Scientist: The target is a STAS/SEC14 domain-containing protein from Hymenobacter. Target sequence: MPASFPTSIAEFVEFHYRPEQGVLTGRWLRPVSARELQQSYEALAAARPTRYWLLDLRRRGPASEDDTHWVLTEFVPGLAATLGGRVYLAFLVAAGHLSPEEQATGSPMVLDETAHVRLFTEETTALAWLNGRQHHDSA
The binder is a nanobody, numbered sequentially along its chain. Starting sequence: QVQLVESGGGLVQPGRSLRLSCAASGYKVQLRNKAWYRQAPGKQRELVASIDVFGDTDYADSVKGRFTISRDNGKNTVYLQMNSLKPEDTAVYYCNVGSGEYWGQGTQVTVSS

The two are predicted to dock like this:
Amino acid sequence: MPASFPTSIAEFVEFHYRPEQGVLTGRWLRPVSARELQQSYEALAAARPTRYWLLDLRRRGPASEDDTHWVLTEFVPGLAATLGGRVYLAFLVAAGHLSPEEQATGSPMVLDETAHVRLFTEETTALAWLNGRQHHDSA
Amino acid sequence: QVQLVESGGGLVQPGRSLRLSCAASGYKVQLRNKAWYRQAPGKQRELVASIDVFGDTDYADSVKGRFTISRDNGKNTVYLQMNSLKPEDTAVYYCNVGSGEYWGQGTQVTVSS
Repeated sequence: MPASFPTSIAEFVEFHYRPEQGVLTGRWLRPVSARELQQSYEALAAARPTRYWLLDLRRRGPASEDDTHWVLTEFVPGLAATLGGRVYLAFLVAAGHLSPEEQATGSPMVLDETAHVRLFTEETTALAWLNGRQHHDSA
Repeated sequence: QVQLVESGGGLVQPGRSLRLSCAASGYKVQLRNKAWYRQAPGKQRELVASIDVFGDTDYADSVKGRFTISRDNGKNTVYLQMNSLKPEDTAVYYCNVGSGEYWGQGTQVTVSS
């Protein structure tokens, strides 16, 4: 398994895999184009076969409504189908993007049979949520 | 079907506050950008505030610092907190989902002494 992306991809997105948790963390390093966004998701899916993802959007820059729709309605369900199970995805967003109430538990975006997707402003809260999902699934 | 129901409008004195709510229902409506628009008599409808699916916000210059858009995805609801209201804020306020795709019926806000 590669430890990092090729140089052309690594310019704008990096990954880290936590084998003890089975969590793939992806981080955008700068604003990206629509093409670079799609390349990022494809590279992340190829990096490790896991259903538990943390994605740090804080430096990604804006994404169009169409690109966001593609990620959540095409890419994520396709990943769930490929991996044979529900995908859990935590998006890490900037601190003012969630209310104080939402910051404590995260903000749900998708809650269906193919995916559970939530927004968080703190990485530790996001990881705790993903760990809780893994323990629930393996029980 | 998508349904948008606004509430919280009314008649208030200048300098006071109101909070508008828009309760939305429908499959994956929370995956859409949400906004508040307003239309005063004889004027075109104008964007007041928007919030994207990730929580990033934008405001018309005339309301910056006074109005705050927010949302609660768990309740599928978007809010507009309107502070320091002025007579020029008098309008019908409309909830919008999906960049113009769905509109509420509107709620009247009137600011006058």
Every structure and every binding effect discussed here is computed from models, not measured. The first mutant is L31Y, in CDR1. What does Leu31 do before the change?

Colleague: It packs against the target's Met109 and Val110. The substitution is predicted to be harmless, with no real gain, so the baseline stays as it was. Tyr31 hydrogen-bonds to the target's Arg60 and lies against His97, Met109 and Leu119, but the whole binder sits differently. New contacts in a shifted pose probably just replace the old ones.

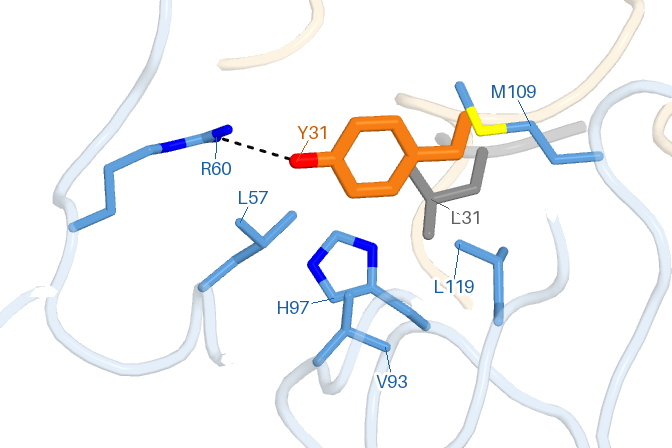
L31Y, with the old binder laid onto the new pose, near target residues Arg60, His97, Met109 and Leu119; the old side chain is gray, the new one orange and the target's residues blue. These views use one predicted model apiece and draw its polar contacts as dashes; the text goes by what most predictions agree on, which may be fewer bonds.

Scientist: And L31G, which takes the side chain away altogether?

Colleague: The same contacts with Met109 and Val110 are at stake. This mutant comes out behind in the prediction, and the baseline is kept. The model gives no dependable placement for Gly31 against the target. Glycine has no side chain to cover the greasy Met109, which likely accounts for the loss.

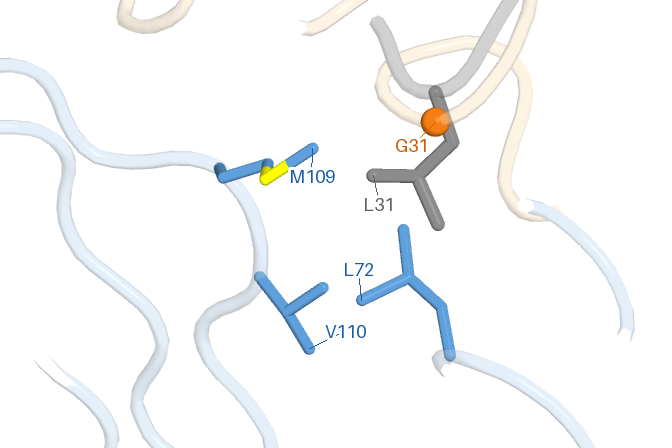
L31G beside target residues Leu72, Met109 and Val110.

Scientist: Now CDR2, with G55L. Gly55 makes only slight contact with the target's His97.

Colleague: Predicted affinity is higher, so G55L joins the baseline. Leu55 now packs against the target's Gly96, Leu98 and Leu119. Around it, the binder's Arg71 picks up a hydrogen bond to Ser107, while Asp56 lets go of His97. The likely reason is that a nonpolar side chain now covers nonpolar target surface that glycine left open.

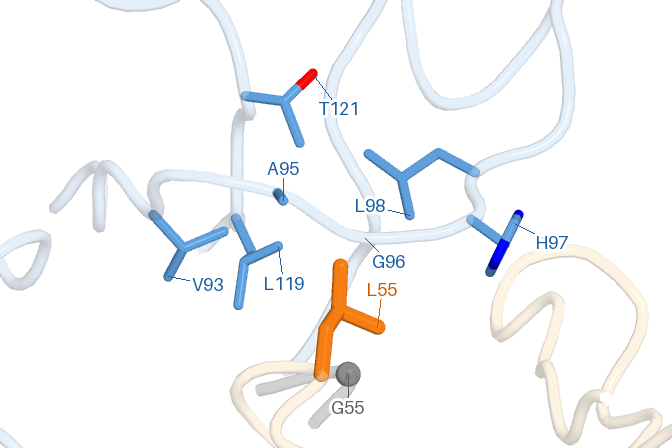
G55L near target residues Gly96, His97, Leu98 and Leu119.

Scientist: Would another nonpolar side chain do as well there? Take L55M, which puts the contacts with Gly96, Leu98 and Leu119 in play.

Colleague: The predicted effect is negative, and leucine stays in the baseline. Met55 keeps only Leu119, and Arg71 loses its hydrogen bond to Ser107. Being nonpolar doesn't seem to be enough here; methionine's longer, more flexible chain may fit this patch less well.

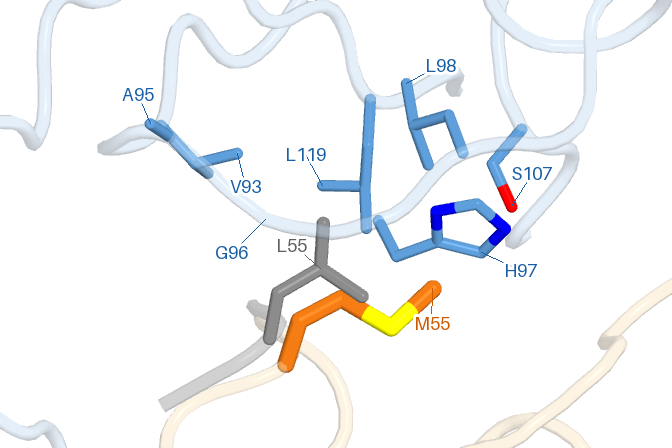
L55M near target residues Gly96, Leu98, Ser107 and Leu119.

Scientist: Next is a double mutant in CDR1, Q30E/N33Y. What do those two residues contribute?

Colleague: Gln30 only grazes the target's Pro108 and Met109. Asn33 packs against Glu65 and hydrogen-bonds to it through its own backbone. Together, the substitutions are predicted to be very harmful, so neither is kept. The model places neither new residue reliably. Glu30 adds negative charge and Tyr33 adds bulk, but nothing here separates their shares of the damage.

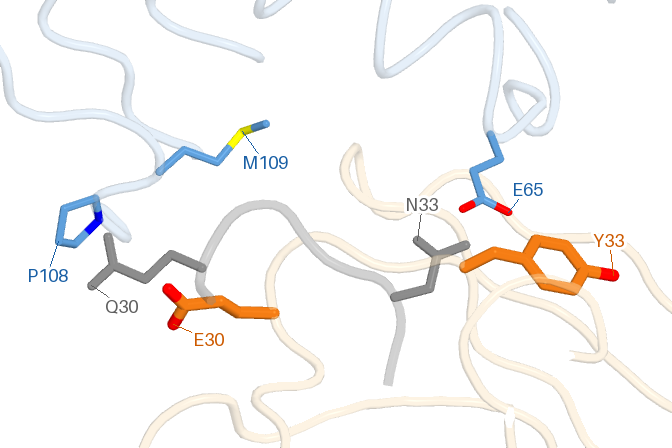
Q30E/N33Y near target residues Glu65, Pro108 and Met109.

Scientist: Back to CDR2 for V53A/D56N. Val53 packs against Met109, and Asp56 is only just in reach of the target's Pro62.

Colleague: That pair is predicted to boost binding, and both changes enter the baseline. Yet the new residues do little themselves: Ala53 brushes Met109 and Leu119, and Asn56 stays at the edge of Pro62. The gains lie elsewhere, as Leu31 reaches Leu72 and the binder's Arg32 forms a salt bridge with Glu65. The contacts don't show which substitution matters, or whether both do.

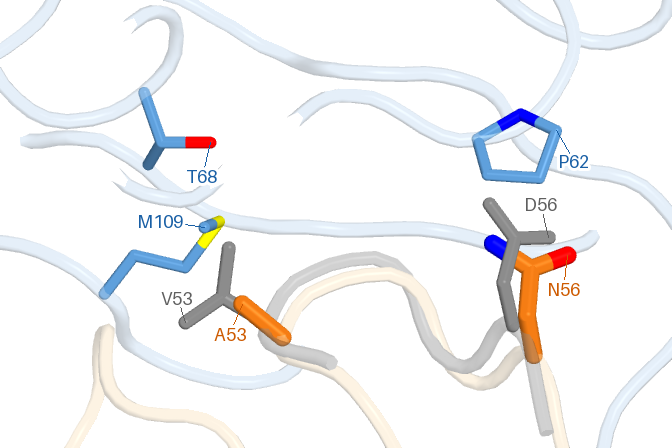
V53A/D56N near target residues Pro62, Thr68 and Met109.

Scientist: What about two arginines at once, Q30R/L55R? Gln30 has its light touch on Pro108 and Met109, and Leu55 has its nonpolar patch.

Colleague: Predicted affinity is much lower, and the baseline is unchanged. On paper Arg55 looks busy: it forms a salt bridge with the target's Glu102 and hydrogen bonds to Ser107 and the backbone of His97. Arg30 bonds to the backbone of Met109. However, Leu55's contacts with Leu98 and Leu119 are gone. Perhaps the polar contacts don't repay that loss, though the two changes can't be judged separately.

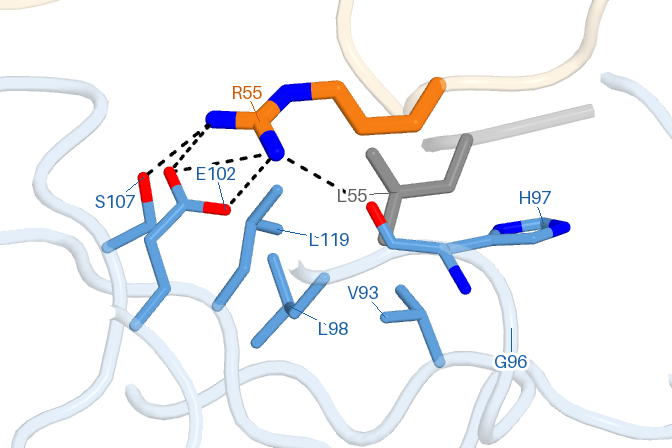
Q30R/L55R, centered on position 55, near target residues His97, Leu98, Glu102, Ser107 and Leu119.

Scientist: Then F54V, beside it in CDR2. Phe54 seems to touch a lot.

Colleague: It does: the target's Leu57, Thr68, Phe91, Val93, Met109 and Leu119. The mutant falls far behind in the prediction, so phenylalanine remains. Val54 holds on to Leu57 alone. Valine is nonpolar too, but probably too small to fill the space the aromatic ring occupies.

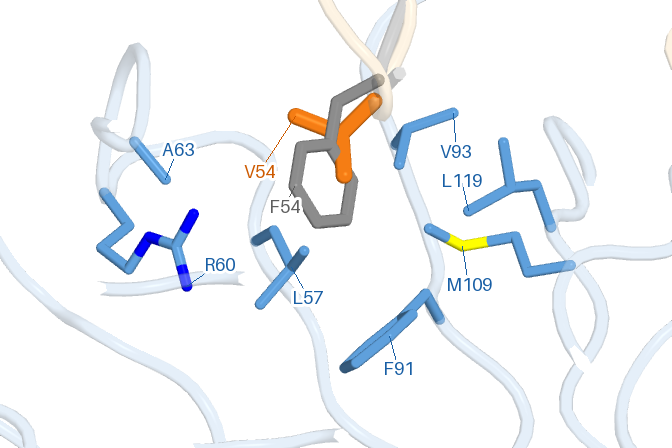
F54V near target residues Leu57, Phe91, Val93, Met109 and Leu119.

Scientist: L31I/S99D pairs CDR1 with CDR3. Leu31 now touches Leu72, Met109 and Val110, while Ser99 has no lasting contact.

Colleague: No clear change is predicted, and the baseline carries on without them. Ile31 keeps Leu72 and Met109. Asp99 sits near the target's Glu65, another negative charge, which is unlikely to help. Isoleucine is close to leucine in size and character, so a neutral result is unsurprising, but a small effect from one change could hide one from the other.

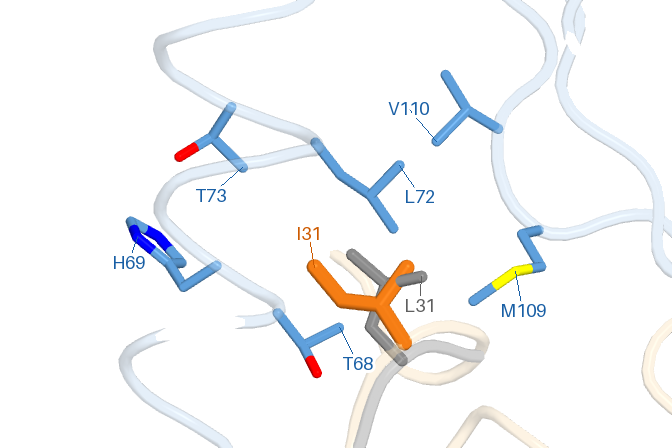
L31I/S99D, centered on position 31, near target residues Leu72, Met109 and Val110.

Scientist: And K28G/D58K? Lys28 packs against the target's Thr73, and Asp58 has no steady partner.

Colleague: This double mutant is predicted to diminish binding, and it is not adopted. Neither new residue finds a steady target contact. Leu55 also loses Gly96, and Arg71 loses Ser107. Losing the lysine side chain may contribute, but the pair can't be untangled.

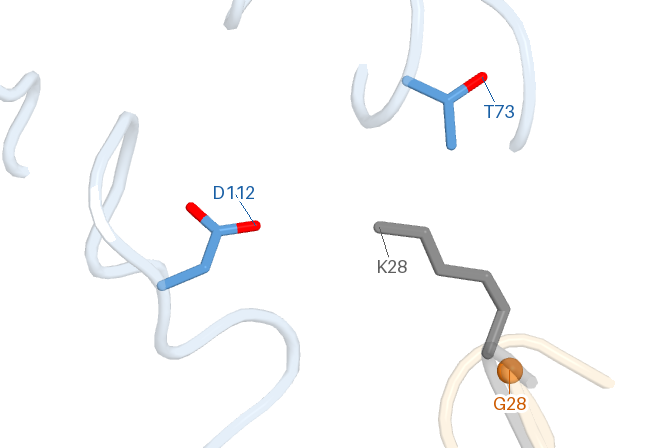
K28G/D58K, centered on position 28, near target residues Thr73 and Asp112.

Scientist: Consider R32N, which removes the positive charge that pairs with Glu65.

Colleague: It is predicted to be harmless, and Arg32 stays in the baseline. Asn32 replaces the salt bridge with a hydrogen bond to the same Glu65, and Ser99 hydrogen-bonds there as well. Those polar contacts plausibly make up for the lost charge pairing.

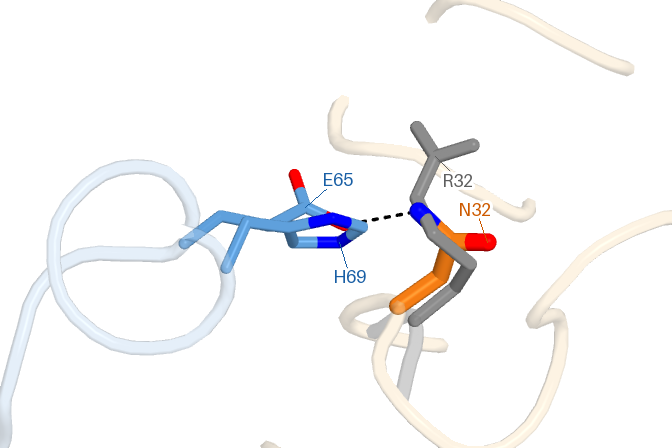
R32N near target residues Glu65 and His69.

Scientist: Position 31 again, with L31V. The leucine still has Leu72, Met109 and Val110.

Colleague: The mutant comes out behind in the prediction, and the baseline holds. Val31 touches Leu72 and Met109, just as Ile31 does in the double mutant, so the listed contacts don't explain the difference. Valine is smaller than either leucine or isoleucine, which may be what costs it.

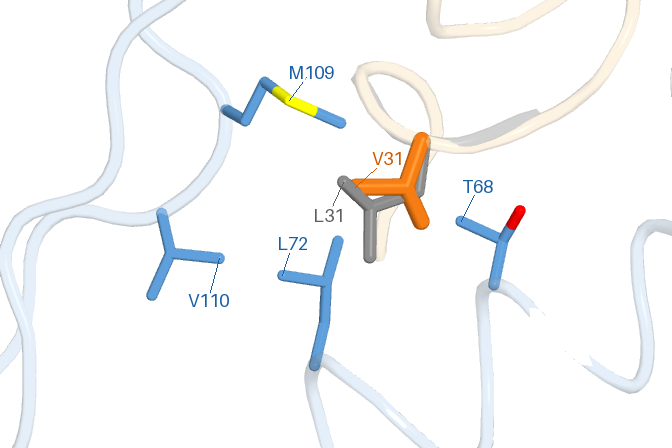
L31V near target residues Leu72, Met109 and Val110.

Scientist: What if position 53 goes large, with A53W? Ala53 barely meets Met109 and Leu119.

Colleague: The predicted effect is strongly negative; alanine stays. Trp53 does gain contacts, with Leu57, Pro62, Phe91, Met109 and Leu119. But Phe54 loses Met109, Arg32 loses its salt bridge with Glu65, and Lys28 loses Thr73. The bulky ring probably crowds out neighbors that matter more.

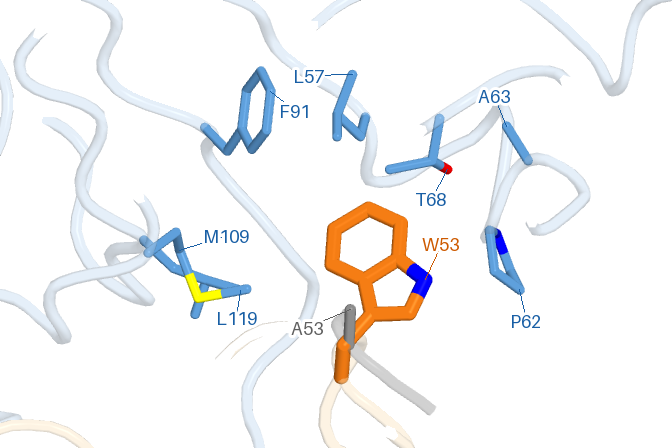
A53W near target residues Leu57, Pro62, Phe91, Met109 and Leu119.

Scientist: F54Y keeps the ring but adds a hydroxyl. Phe54 still has its six partners, from Leu57 to Leu119.

Colleague: Binding is predicted to be about the same, so the baseline keeps phenylalanine. Tyr54 gains a hydrogen bond to Thr68 and still packs against Leu57, Thr68 and Phe91, but gives up Val93, Met109 and Leu119. The polar gain seems to offset the nonpolar loss.

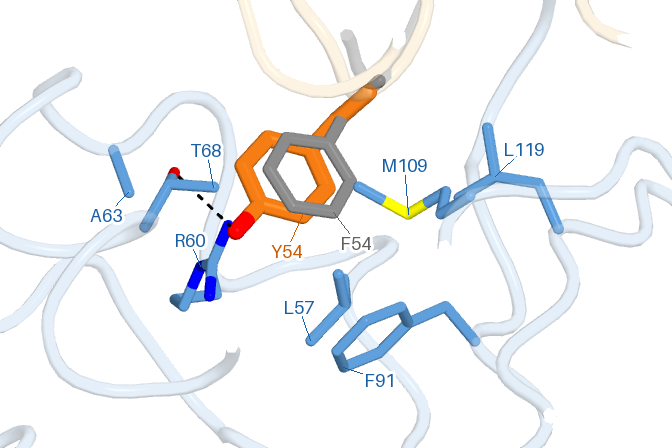
F54Y near target residues Leu57, Thr68, Phe91, Met109 and Leu119.

Scientist: L31D/F54L changes two nonpolar contact residues at once, one to a charge and one to a smaller side chain.

Colleague: Predicted affinity is lower, and neither change is taken up. Asp31 turns to the target's Thr68 and His69, with a hydrogen bond to His69, and loses Leu72 and Met109. Leu54 retains Leu57, Phe91 and Met109. Less nonpolar contact is the likely cause, though the blame can't be divided.

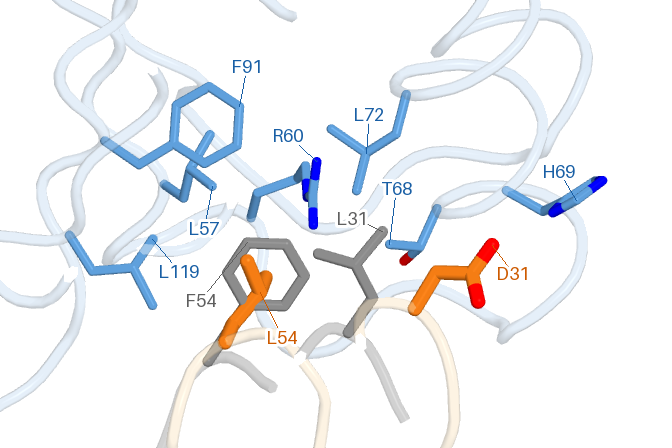
L31D/F54L near target residues Leu57, Thr68, His69, Leu72, Phe91 and Leu119.

Scientist: And L31W, a much larger side chain in place of the leucine on Leu72, Met109 and Val110?

Colleague: This one comes out ahead in the prediction and becomes the baseline. Trp31 spans Thr68, His69, Leu72 and Met109, giving up Val110. Ser99 gains a hydrogen bond to Glu65, while Lys28 loses Thr73. The broad aromatic surface likely covers more of the target than leucine can.

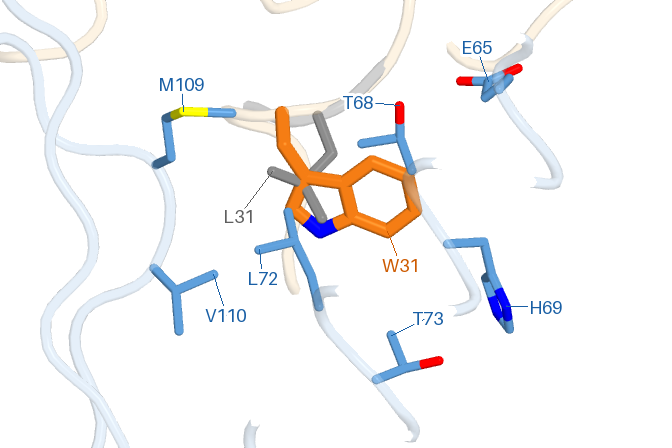
L31W near target residues Thr68, His69, Leu72, Met109 and Val110.

Scientist: S99P would remove that Ser99 hydrogen bond to Glu65. Does it matter?

Colleague: Hardly, according to the prediction: the mutant ranks level with the baseline, which keeps serine. Pro99 only skims Glu65. That one hydrogen bond probably adds little, since Arg32 and Asn33 also engage Glu65.

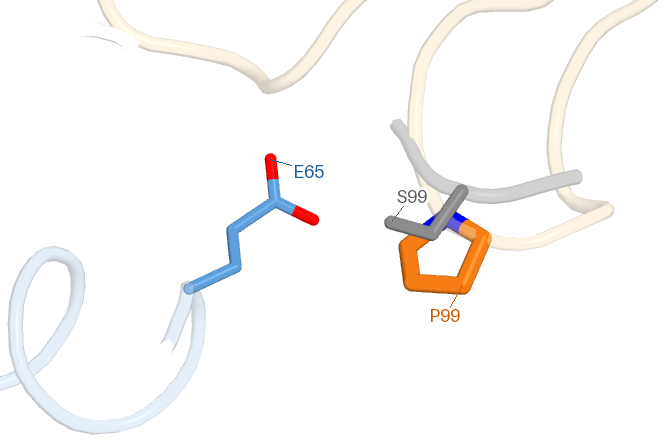
S99P near target residue Glu65.

Scientist: So where does the baseline end up?

Colleague: The best design carries L31W/V53A/G55L/D56N, and its predicted binding is far better than the start's. Final sequence: QVQLVESGGGLVQPGRSLRLSCAASGYKVQWRNKAWYRQAPGKQRELVASIDAFLNTDYADSVKGRFTISRDNGKNTVYLQMNSLKPEDTAVYYCNVGSGEYWGQGTQVTVSS

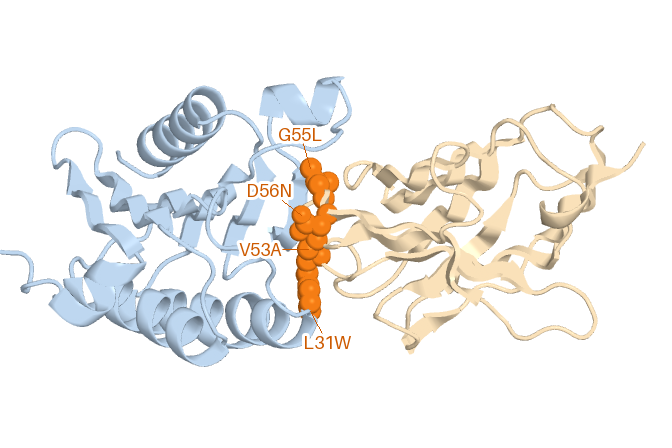
The whole final complex, with the target in pale blue, the binder in pale orange and the side chains that differ from the start as orange spheres.

Scientist: What does this target want from a binder, then?

Colleague: The predictions favor a nonpolar core from CDR1 and CDR2. Position 54 needs an aromatic ring: phenylalanine and tyrosine rank alike, and valine fails badly. Position 55 favors leucine over glycine or methionine, and arginine looks poor, though it was only tried alongside Q30R. Position 31 rewards size, with tryptophan best and glycine and valine worse than leucine.

Position 53 is better kept small, since tryptophan there disturbs its neighbors; alanine's own benefit is unproven because it arrived with D56N. Near the target's Glu65, Arg32 can become asparagine and Ser99 can become proline without a clear predicted cost. Extra negative charge beside Glu65 or Glu102 has little to recommend it on general grounds, though no mutant tests that cleanly. Above all, the predictions warn against giving up nonpolar cover over Met109, Leu98 and Leu119 for a few polar contacts.